The binder covers a largely helical surface of the ubiquinol-cytochrome C chaperone from a Pseudomonadota bacterium, where hydrophobic side chains lie among charged residues and short loops.

Target sequence: MTEDLTPDPKDTAERIIAIFVDDRLKALPLPEGFWEDDYVLGFLMCGAVMLTEARHGDELEQLAAADATFEALGEMSGKGAEAMKDRVGELQNSGSLVYLDAMKMADKLVRFISGVTMAALDPVVLKAREQALGMFADGSLDPEVVPEDAAVRGVLVNHLFTDVVKERFKIEADA

Starting binder, a 74-residue minibinder: SKTLEEKIEDVLKDIDRKVAAAPGLPESMVERAEEVKEEARAFREEPDTEDAKQRLLQLHMDFKGEYLFSLPFN

Modelled complex:
């Protein structure tokens, strides 16, 4: 079945978060403290809120996209939406530098996905594109199956989220 | 696809909506919102080109990020 066609913002946020968490961090149990981590929450808040807002357009205010994101985080973490909102509020109110950095990293991804032309010139995006092109050249990716922008998005998520989280939690790569 | 004027109107409407939705928004962010709206209105003086639409999109994305960070969760 294709993606859920209902316009439920919580389901949109959950799918976006799952792309970053479930698809990338594999089947191992998530480490203790994952759902409270400054970087994890900064990246997921910016990424999920802004992409959920973009997916639903004028019909969804950003505050409602934030509420949908808290519901998704609460369900996926098992901690409940209110606890996730309290933790994010704590990080934003305290001005956590790690949280802010993670939001800036997610913003780079969001702008690239949104088609902001100048975003493609960001050094991080250029590096991700170079790596993606190398993967096409060495046969790791098939350009007839994977569009170039999709490959770049995948590499960018690795650089901005996956690798950072693995380093923060000392998660060994299976590679 | 939308014209430049339609995109400008969407941006102005979105900013007004966002400010109205967050009564706890810092005064500096409320002031920034007015500044961004004036910058968006200035695009009316530009020809309807992809370059102008892209610069407007960048402005709007700047605001959305600043707004999200300024939201008083709890």
């Amino acid at each position: 079945m294709t993606e859920d066609l209902t316009p439920d913002p919580k389901d949109t946020a959950e799918r976006i978060i799952a792309i970053f968490v479930d698809d990338r961090l594999k089947a191992l149990p998530l480490p203790e403290g994952f759902w409270e981590d400054d970087y994890v929450l900064g990246f997921l808040m910016c990424g999920a809120v802004m992409l959920t807002e973009a997916r639903h357009g004028d019909e969804l205010e950003q505050l409602a996209a934030a509420d949908a994101t808290f519901e998704a985080l609460g369900e996926m973490s098992g901690k409940g939406a209110e606890a996730m909102k309290d933790r994010v509020g704590e990080l934003q109110n305290s001005g956590s530098l790690v949280y802010l950095d993670a939001m800036k990293m997610a913003d780079k991804l969001v702008r690239f996905i949104s088609g902001v032309t100048m975003a493609a010139l960001d050094p991080v995006v250029l590096k991700a594109r170079e790596q993606a092109l190398g993967m096409f050249a060495d046969g790791s990716l098939d350009p007839e199956v994977v569009p170039e922008d999709a490959a770049v998005r995948g590499v960018l998520v690795n650089h901005l989220f996956t690798d950072v989280v693995k380093e923060r939690f000392k998660i060994e790569a299976d590679a | 696809s939308k014209t430049l004027e339609e995109k400008i109107e969407d941006v102005l409407k979105d900013i007004d909506r966002k400010v109205a939705a967050a009564p706890g928004l810092p005064e500096s962010m409320v002031e920034r919102a007015e500044e961004v709206k004036e910058e968006a209105r200035a695009f009316r003086e530009e020809p309807d080109t992809e370059d102008a639409k892209q610069r407007l999109l960048q402005l709007h994305m700047d605001f959305k990020g600043e707004y999200l960070f300024s939201l008083p969760f709890n």

The binder's first helix faces the target around Glu53 and Asp58, while its third helix and tail run from the target's Thr117 to its Phe70. All structures and binding changes here are computational predictions, not measurements. Each design adds substitutions to the binder that ranks best so far, called the current lead, and is compared with it.

The first design changes Gln54 to Ile. This third-helix glutamine hydrogen-bonds to the target's Gly115 and Thr117 backbone and to the Thr117 side chain. The modelled interaction gets much weaker. Isoleucine only grazes the target's Val116, and its side chain cannot form hydrogen bonds, which probably leaves the loop's polar groups without a partner.

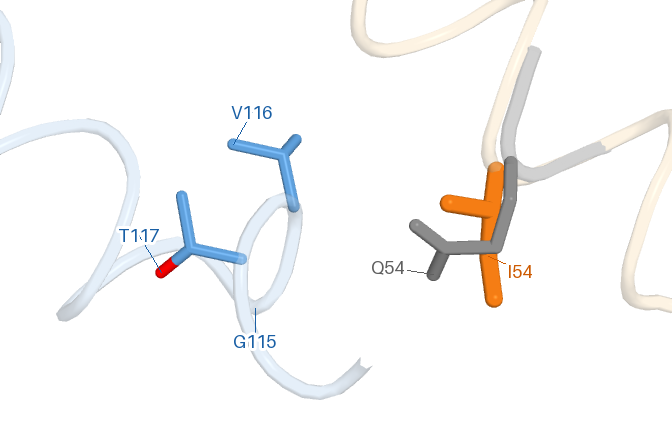
Gln54 to Ile beside the target's Gly115, Val116 and Thr117, with the old side chain gray, the new one orange and target residues blue. Dashes in these pictures mark polar contacts in a single prediction; the text goes by what most predictions agree on, which may be fewer bonds.

Further along the third helix, Tyr67 to Ile replaces a ring that rests against the target's Gln62. This is expected to hurt binding. Isoleucine hardly reaches Gln62, suggesting that a short, branched side chain covers it less well than a flat ring.

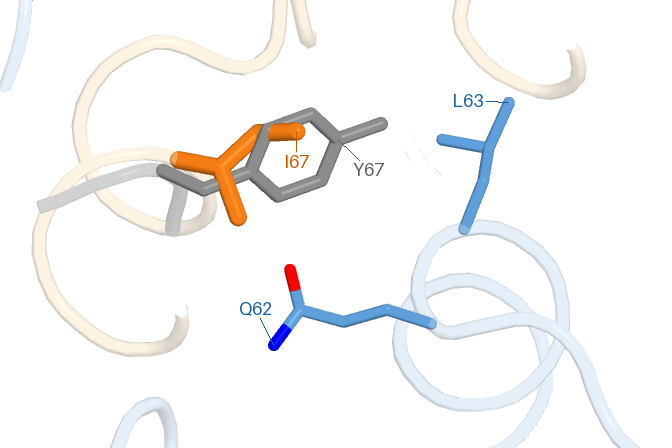
Tyr67 to Ile, with the target's Gln62 and Leu63.

In the tail, Phe73 sits among the target's Met45, Ala66, Phe70, Val88 and Gln92. Changing Phe73 to Ile is predicted to be deleterious. Isoleucine keeps the target's Phe70 and Val88 and adds Gly89, but loses the rest, so it seems too small to fill this mostly hydrophobic pocket.

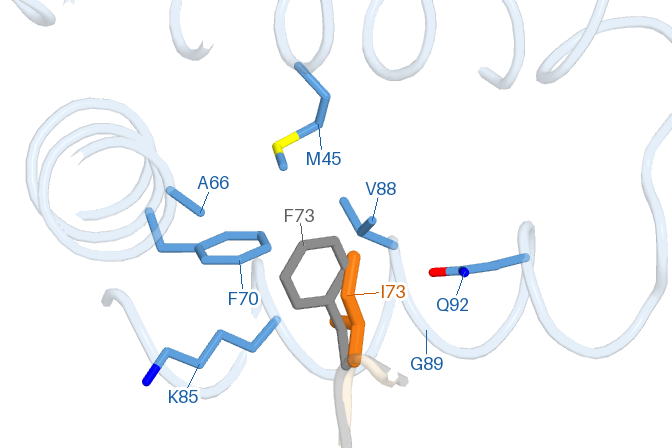
Phe73 to Ile among the target's Met45, Ala66, Phe70, Val88, Gly89 and Gln92.

The next design pairs Lys18 to Arg with Phe73 to Tyr. Lys18, in the first helix, forms a salt bridge with the target's Glu53 and touches its Gln62, while Phe73 occupies the pocket. Predicted binding falls sharply, and the binder cannot be placed reliably. The pocket may have no room or partner for a hydroxyl, though the two substitutions cannot be separated here.

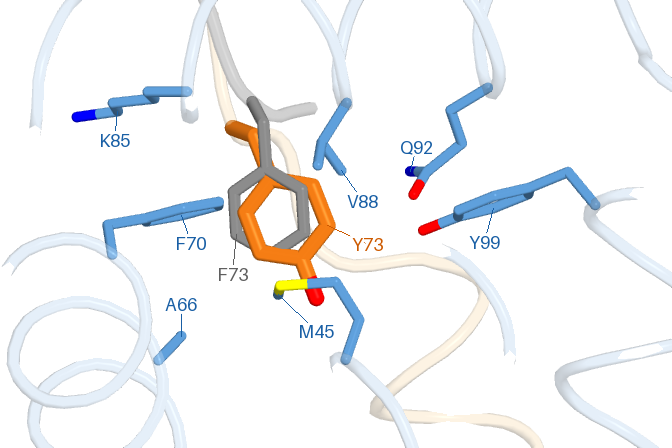
Phe73 to Tyr, with the target's Met45, Ala66, Phe70 and Val88.

Another design combines Lys18 to Arg with Asp62 to Thr, altering the binder's salt bridges to the target's Glu53 and Arg111, respectively. The pair is expected to hurt badly. Arg18 keeps its bridge but leaves the target's Gln62, and Thr62 makes an uncharged hydrogen bond to Arg111. These modest changes do not explain so large a drop.

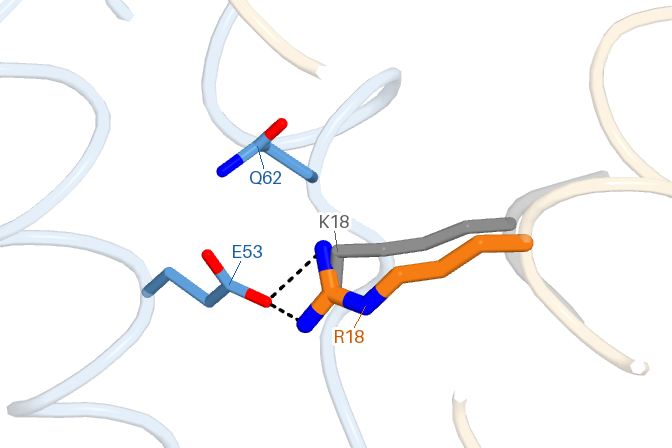
Lys18 to Arg, with the target's Glu53 and Gln62.

Ile8 to Val comes together with Gln58 to Ala. Ile8, in the first helix, has no consistent target contact, and Gln58, in the third, leans on the target's Met118. The modelled interaction gets stronger, and this design becomes the current lead. Val8 stays off the interface and Ala58 only brushes the target's Arg111 and Val116, but the binder's Met61 gains the target's Val110 and Ser114. A smaller side chain may let the helix settle closer, although neither substitution is tested alone.

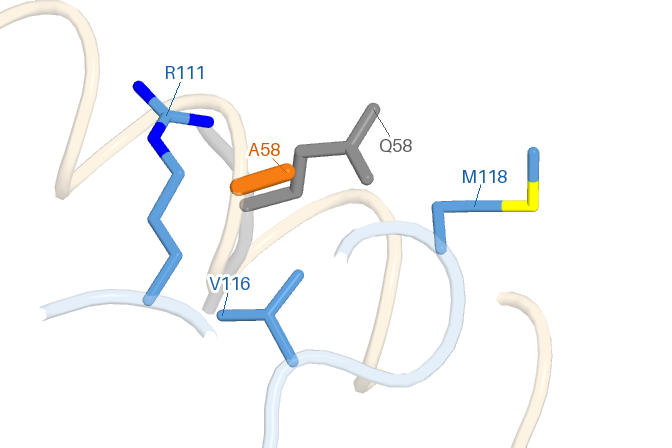
Gln58 to Ala near the target's Arg111, Val116 and Met118.

Phe73 to Asp changes the ring in the target's Met45 and Phe70 pocket, which in the current lead also touches the target's Lys85. The substitution is predicted to be strongly deleterious. No dependable binding arrangement emerges, plausibly because burying a small, charged group among hydrophobic residues is costly.

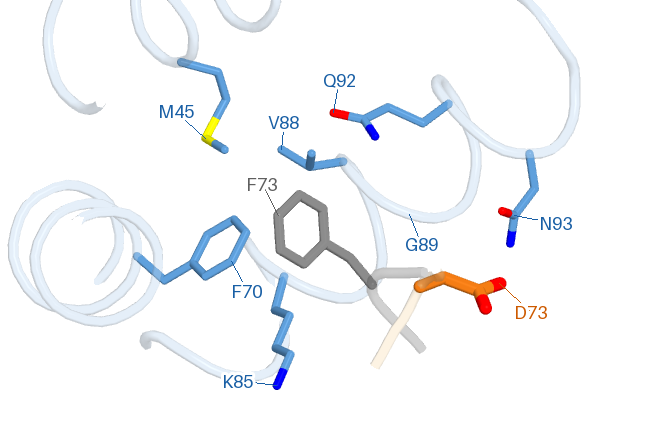
Phe73 to Asp laid onto the earlier design's pose, with the target's Met45, Phe70, Lys85 and Val88.

Ala22 to Tyr, at a loop residue just within reach of the target's Leu63, is tried with Phe73 to Asn in the same pocket. The modelled interaction is far weaker. Tyr22 finds no lasting partner, Asn73 merely skims the target's Gln92 and Asn93, and the binder's Leu71 loses its backbone hydrogen bond to Gln92. The emptied pocket is the likelier cause, given the other results at position 73.

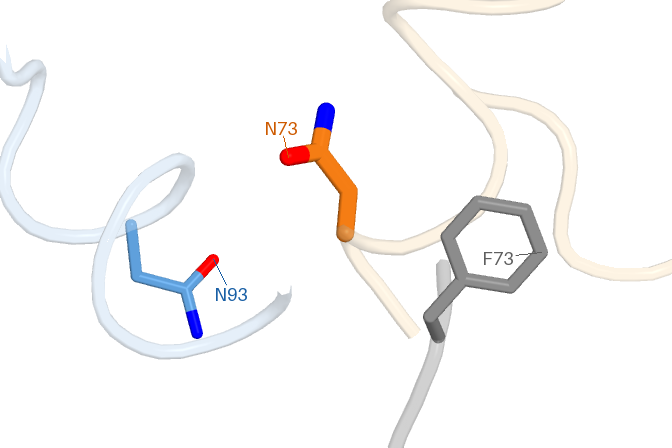
Phe73 to Asn near the target's Asn93, with the old binder laid onto the new pose.

Phe69 to Thr alters the end of the third helix, where the ring touches the target's Gln92, Tyr99, Leu100 and Met103 and the backbone hydrogen-bonds to Gln92. The change is predicted to be beneficial and is carried into the current lead. Threonine keeps the backbone bond and gives up the ring's packing. The contacts do not explain the gain, though the ring may have been an awkward fit.

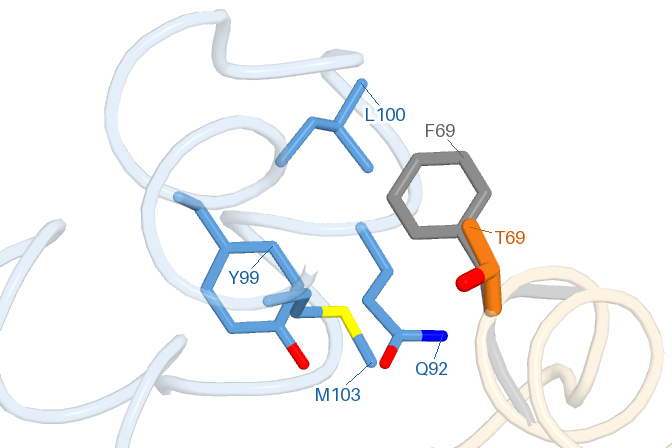
Phe69 to Thr, with the target's Gln92, Tyr99, Leu100 and Met103.

Leu57 to Tyr and Gly65 to Phe both enlarge third-helix residues. Leu57 lies against the target's Val116, and Gly65 scarcely meets its Met50. Together they are expected to help, and both join the current lead. Tyr57 keeps Val116, touches the target's Ser114 and hydrogen-bonds to its backbone. Phe65 fits against the target's Cys46, Met50, Met103, Lys104 and Asp107. Filling the space left by glycine plausibly buries more hydrophobic surface, but the gain belongs to the pair.

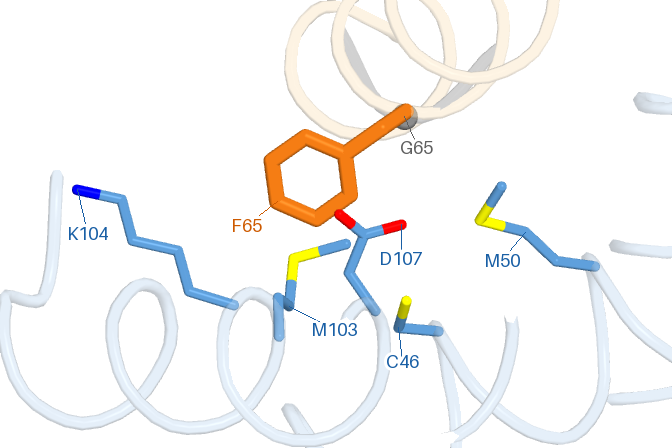
Gly65 to Phe among the target's Cys46, Met50, Met103, Lys104 and Asp107.

Next is Leu68 to Asp. This third-helix leucine nestles against the target's Cys46, Val49, Gln62 and Met103, and its backbone hydrogen-bonds to Gln92. The modelled interaction weakens greatly, and the binder's position becomes uncertain. A carboxylate would probably shed water here without finding a compensating charge.

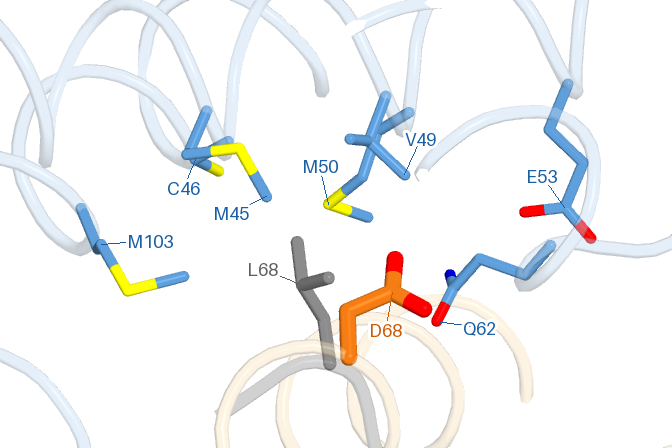
Leu68 to Asp laid onto the earlier design's pose, with the target's Cys46, Val49, Gln62 and Met103.

Leu68 to Thr, at the same site, is combined with Arg17 to Tyr. Arg17, in the first helix, forms a salt bridge with the target's Glu61 and a hydrogen bond to its Asp58 backbone. The combination is predicted to be highly deleterious. Tyr17 retains Glu61 through packing and a hydrogen bond, without the charge pairing. Thr68 touches the target's Val49 and hydrogen-bonds to its Gln62, but loses Cys46 and Met103. Reduced hydrophobic burial would fit the aspartate result, though either substitution could contribute.

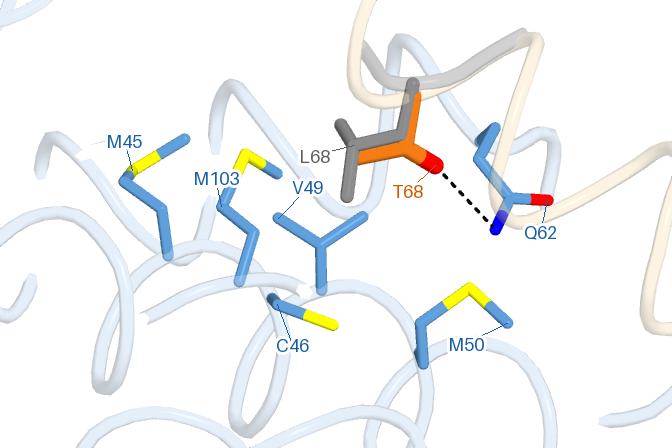
Leu68 to Thr, with the target's Cys46, Val49, Gln62 and Met103.

Tyr57 to Met with Asp62 to Ser changes the residues that contact the target's Ser114 and Val116 and form the salt bridge with its Arg111. The predicted effect is neutral, so the current lead stays. Met57 keeps only Val116, and Ser62 hydrogen-bonds to Arg111. Apparently neither the tyrosine's hydrogen bond nor the salt bridge is essential, which points tentatively to Phe65 as the source of the earlier gain.

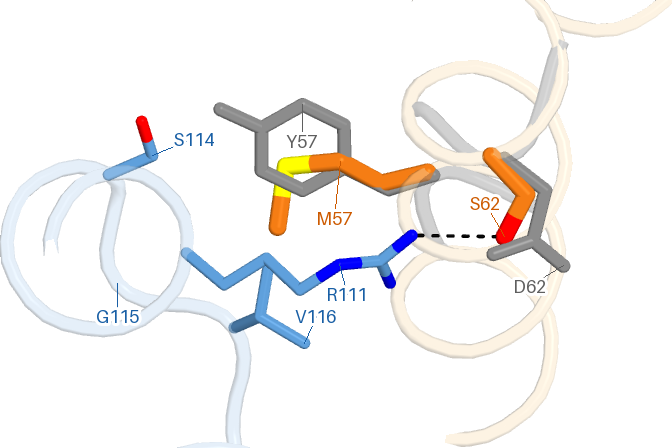
Tyr57 to Met and Asp62 to Ser, with the target's Arg111, Ser114 and Val116.

Tyr67 to Phe accompanies Phe73 to Leu. Tyr67 covers the target's Gln62, while Phe73 fills its pocket and makes a backbone hydrogen bond to the target's Asn93. The modelled interaction gets weaker. Phe67 still covers Gln62, whereas Leu73 touches the target's Phe70, Gly89 and Gln92 but loses Met45, Ala66, Val88 and the Asn93 bond. As with isoleucine, incomplete filling of the pocket is the likely reason.

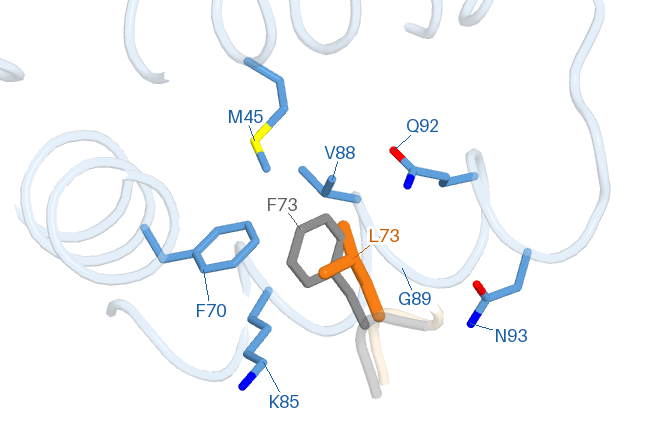
Phe73 to Leu, with the target's Met45, Phe70, Val88, Gly89, Gln92 and Asn93.

Tyr57 to Gln, beside the target's Ser114 and Val116, is paired with Pro72 to Arg, at a tail residue that lightly touches the target's Asn93. Predicted binding is essentially unchanged, and neither is adopted. Gln57 preserves the Ser114 backbone bond and the Val116 contact, and Arg72 lies along Asn93. Position 57 again seems to accept varied side chains that reach Val116.

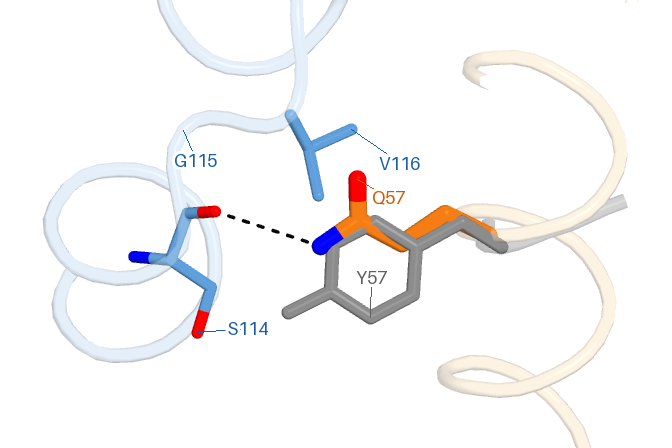
Tyr57 to Gln beside the target's Ser114, Gly115 and Val116.

Met61 to Lys replaces a third-helix side chain lying against the target's Arg111. The substitution is predicted to be neutral and is not kept. Lysine hydrogen-bonds to the target's Ser114 instead, while the binder's Lys64 takes over the target's Met50 from Phe65. These exchanges may roughly cancel.

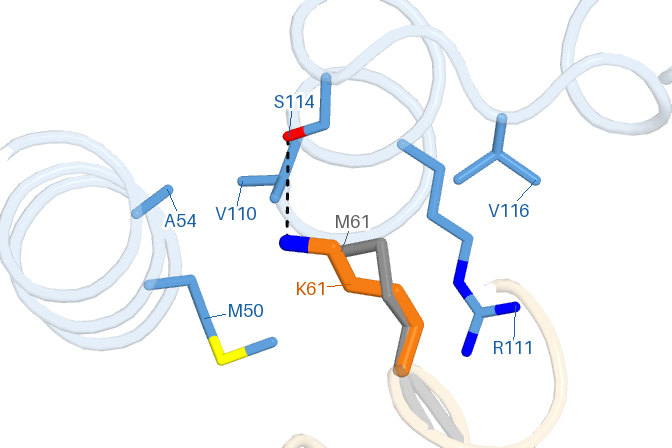
Met61 to Lys, with the target's Met50, Val110, Arg111 and Ser114.

In the first helix, Lys18 to Arg is combined with Ala21 to Ile. Lys18 contacts the target's Glu53 and Gln62, and Ala21 just grazes its Leu63. The modelled interaction holds about steady, leaving the current lead in place. Arg18 maintains the salt bridge, and Ile21 meets the target's Glu61. Arginine thus looks tolerable here, suggesting that its earlier partners, Tyr73 and Thr62, mattered more, although the surrounding binder has since changed.

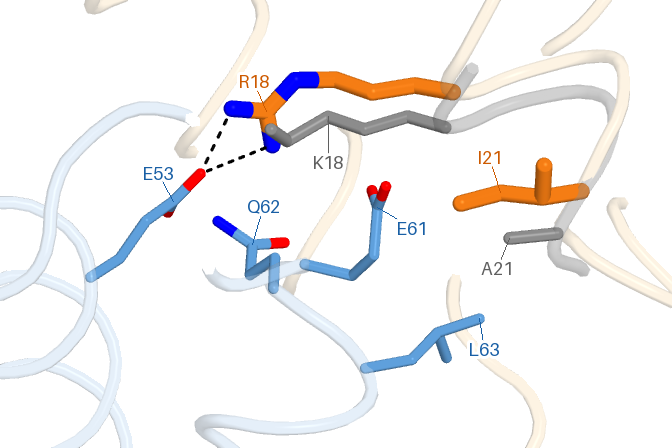
Lys18 to Arg and Ala21 to Ile, with the target's Glu53, Glu61, Gln62 and Leu63.

Gln54 to Asn shortens the side chain that hydrogen-bonds to the target's Gly115 and Thr117. It is expected neither to help nor to hurt, and is not retained. Asparagine keeps those bonds and also touches the target's Val116. Set beside the isoleucine result, this suggests that the amide matters more than its exact reach.

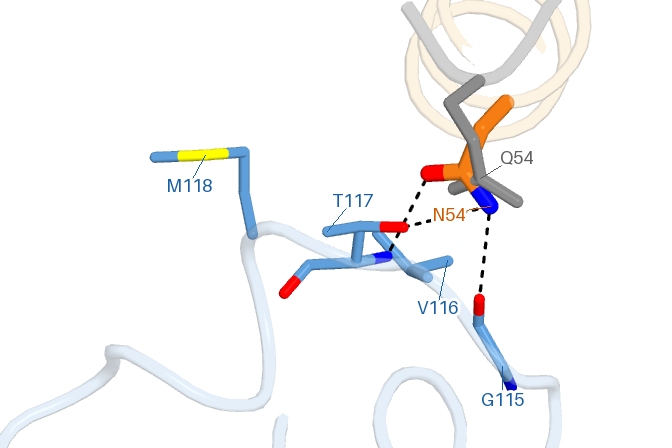
Gln54 to Asn, with the target's Gly115, Val116, Thr117 and Met118.

The best design overall carries Ile8 to Val, Leu57 to Tyr, Gln58 to Ala, Gly65 to Phe and Phe69 to Thr. Its interface is confidently predicted, and its modelled interaction is much stronger than that of the starting binder.

Final sequence: SKTLEEKVEDVLKDIDRKVAAAPGLPESMVERAEEVKEEARAFREEPDTEDAKQRLYALHMDFKFEYLTSLPFN

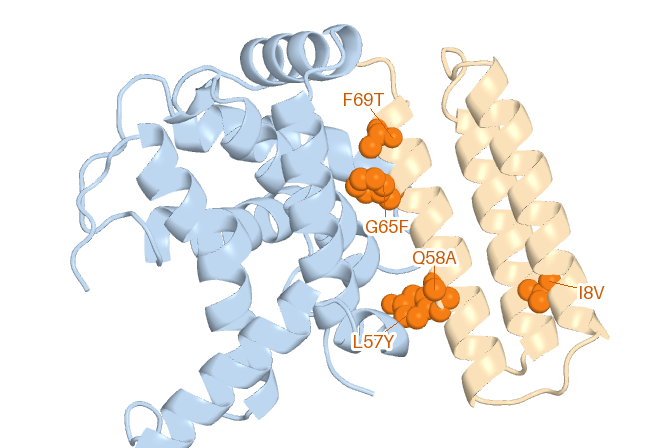
The whole final complex, with the target pale blue, the binder pale orange and side chains that differ from the start as orange spheres.

Against this target, the predictions favor hydrophobic anchors on the binder's third helix and tail: phenylalanine at 73 in the target's Met45, Phe70 and Val88 pocket, leucine at 68 against its Cys46, Val49 and Met103, and probably phenylalanine at 65 beside its Met50. They also favor an amide at binder position 54 for the target's Gly115 and Thr117, a ring at 67 over its Gln62, and threonine over phenylalanine at 69. The best design keeps positive residues at 17 and 18 opposite the target's Glu61 and Glu53, and a small one at 58, though none is tested alone. Binder positions 57 and 61 appear permissive, and the evidence at 62 is mixed. The predictions argue against smaller or more polar replacements at 68 and 73, especially charged ones, and against losing the hydrogen bonds at 54.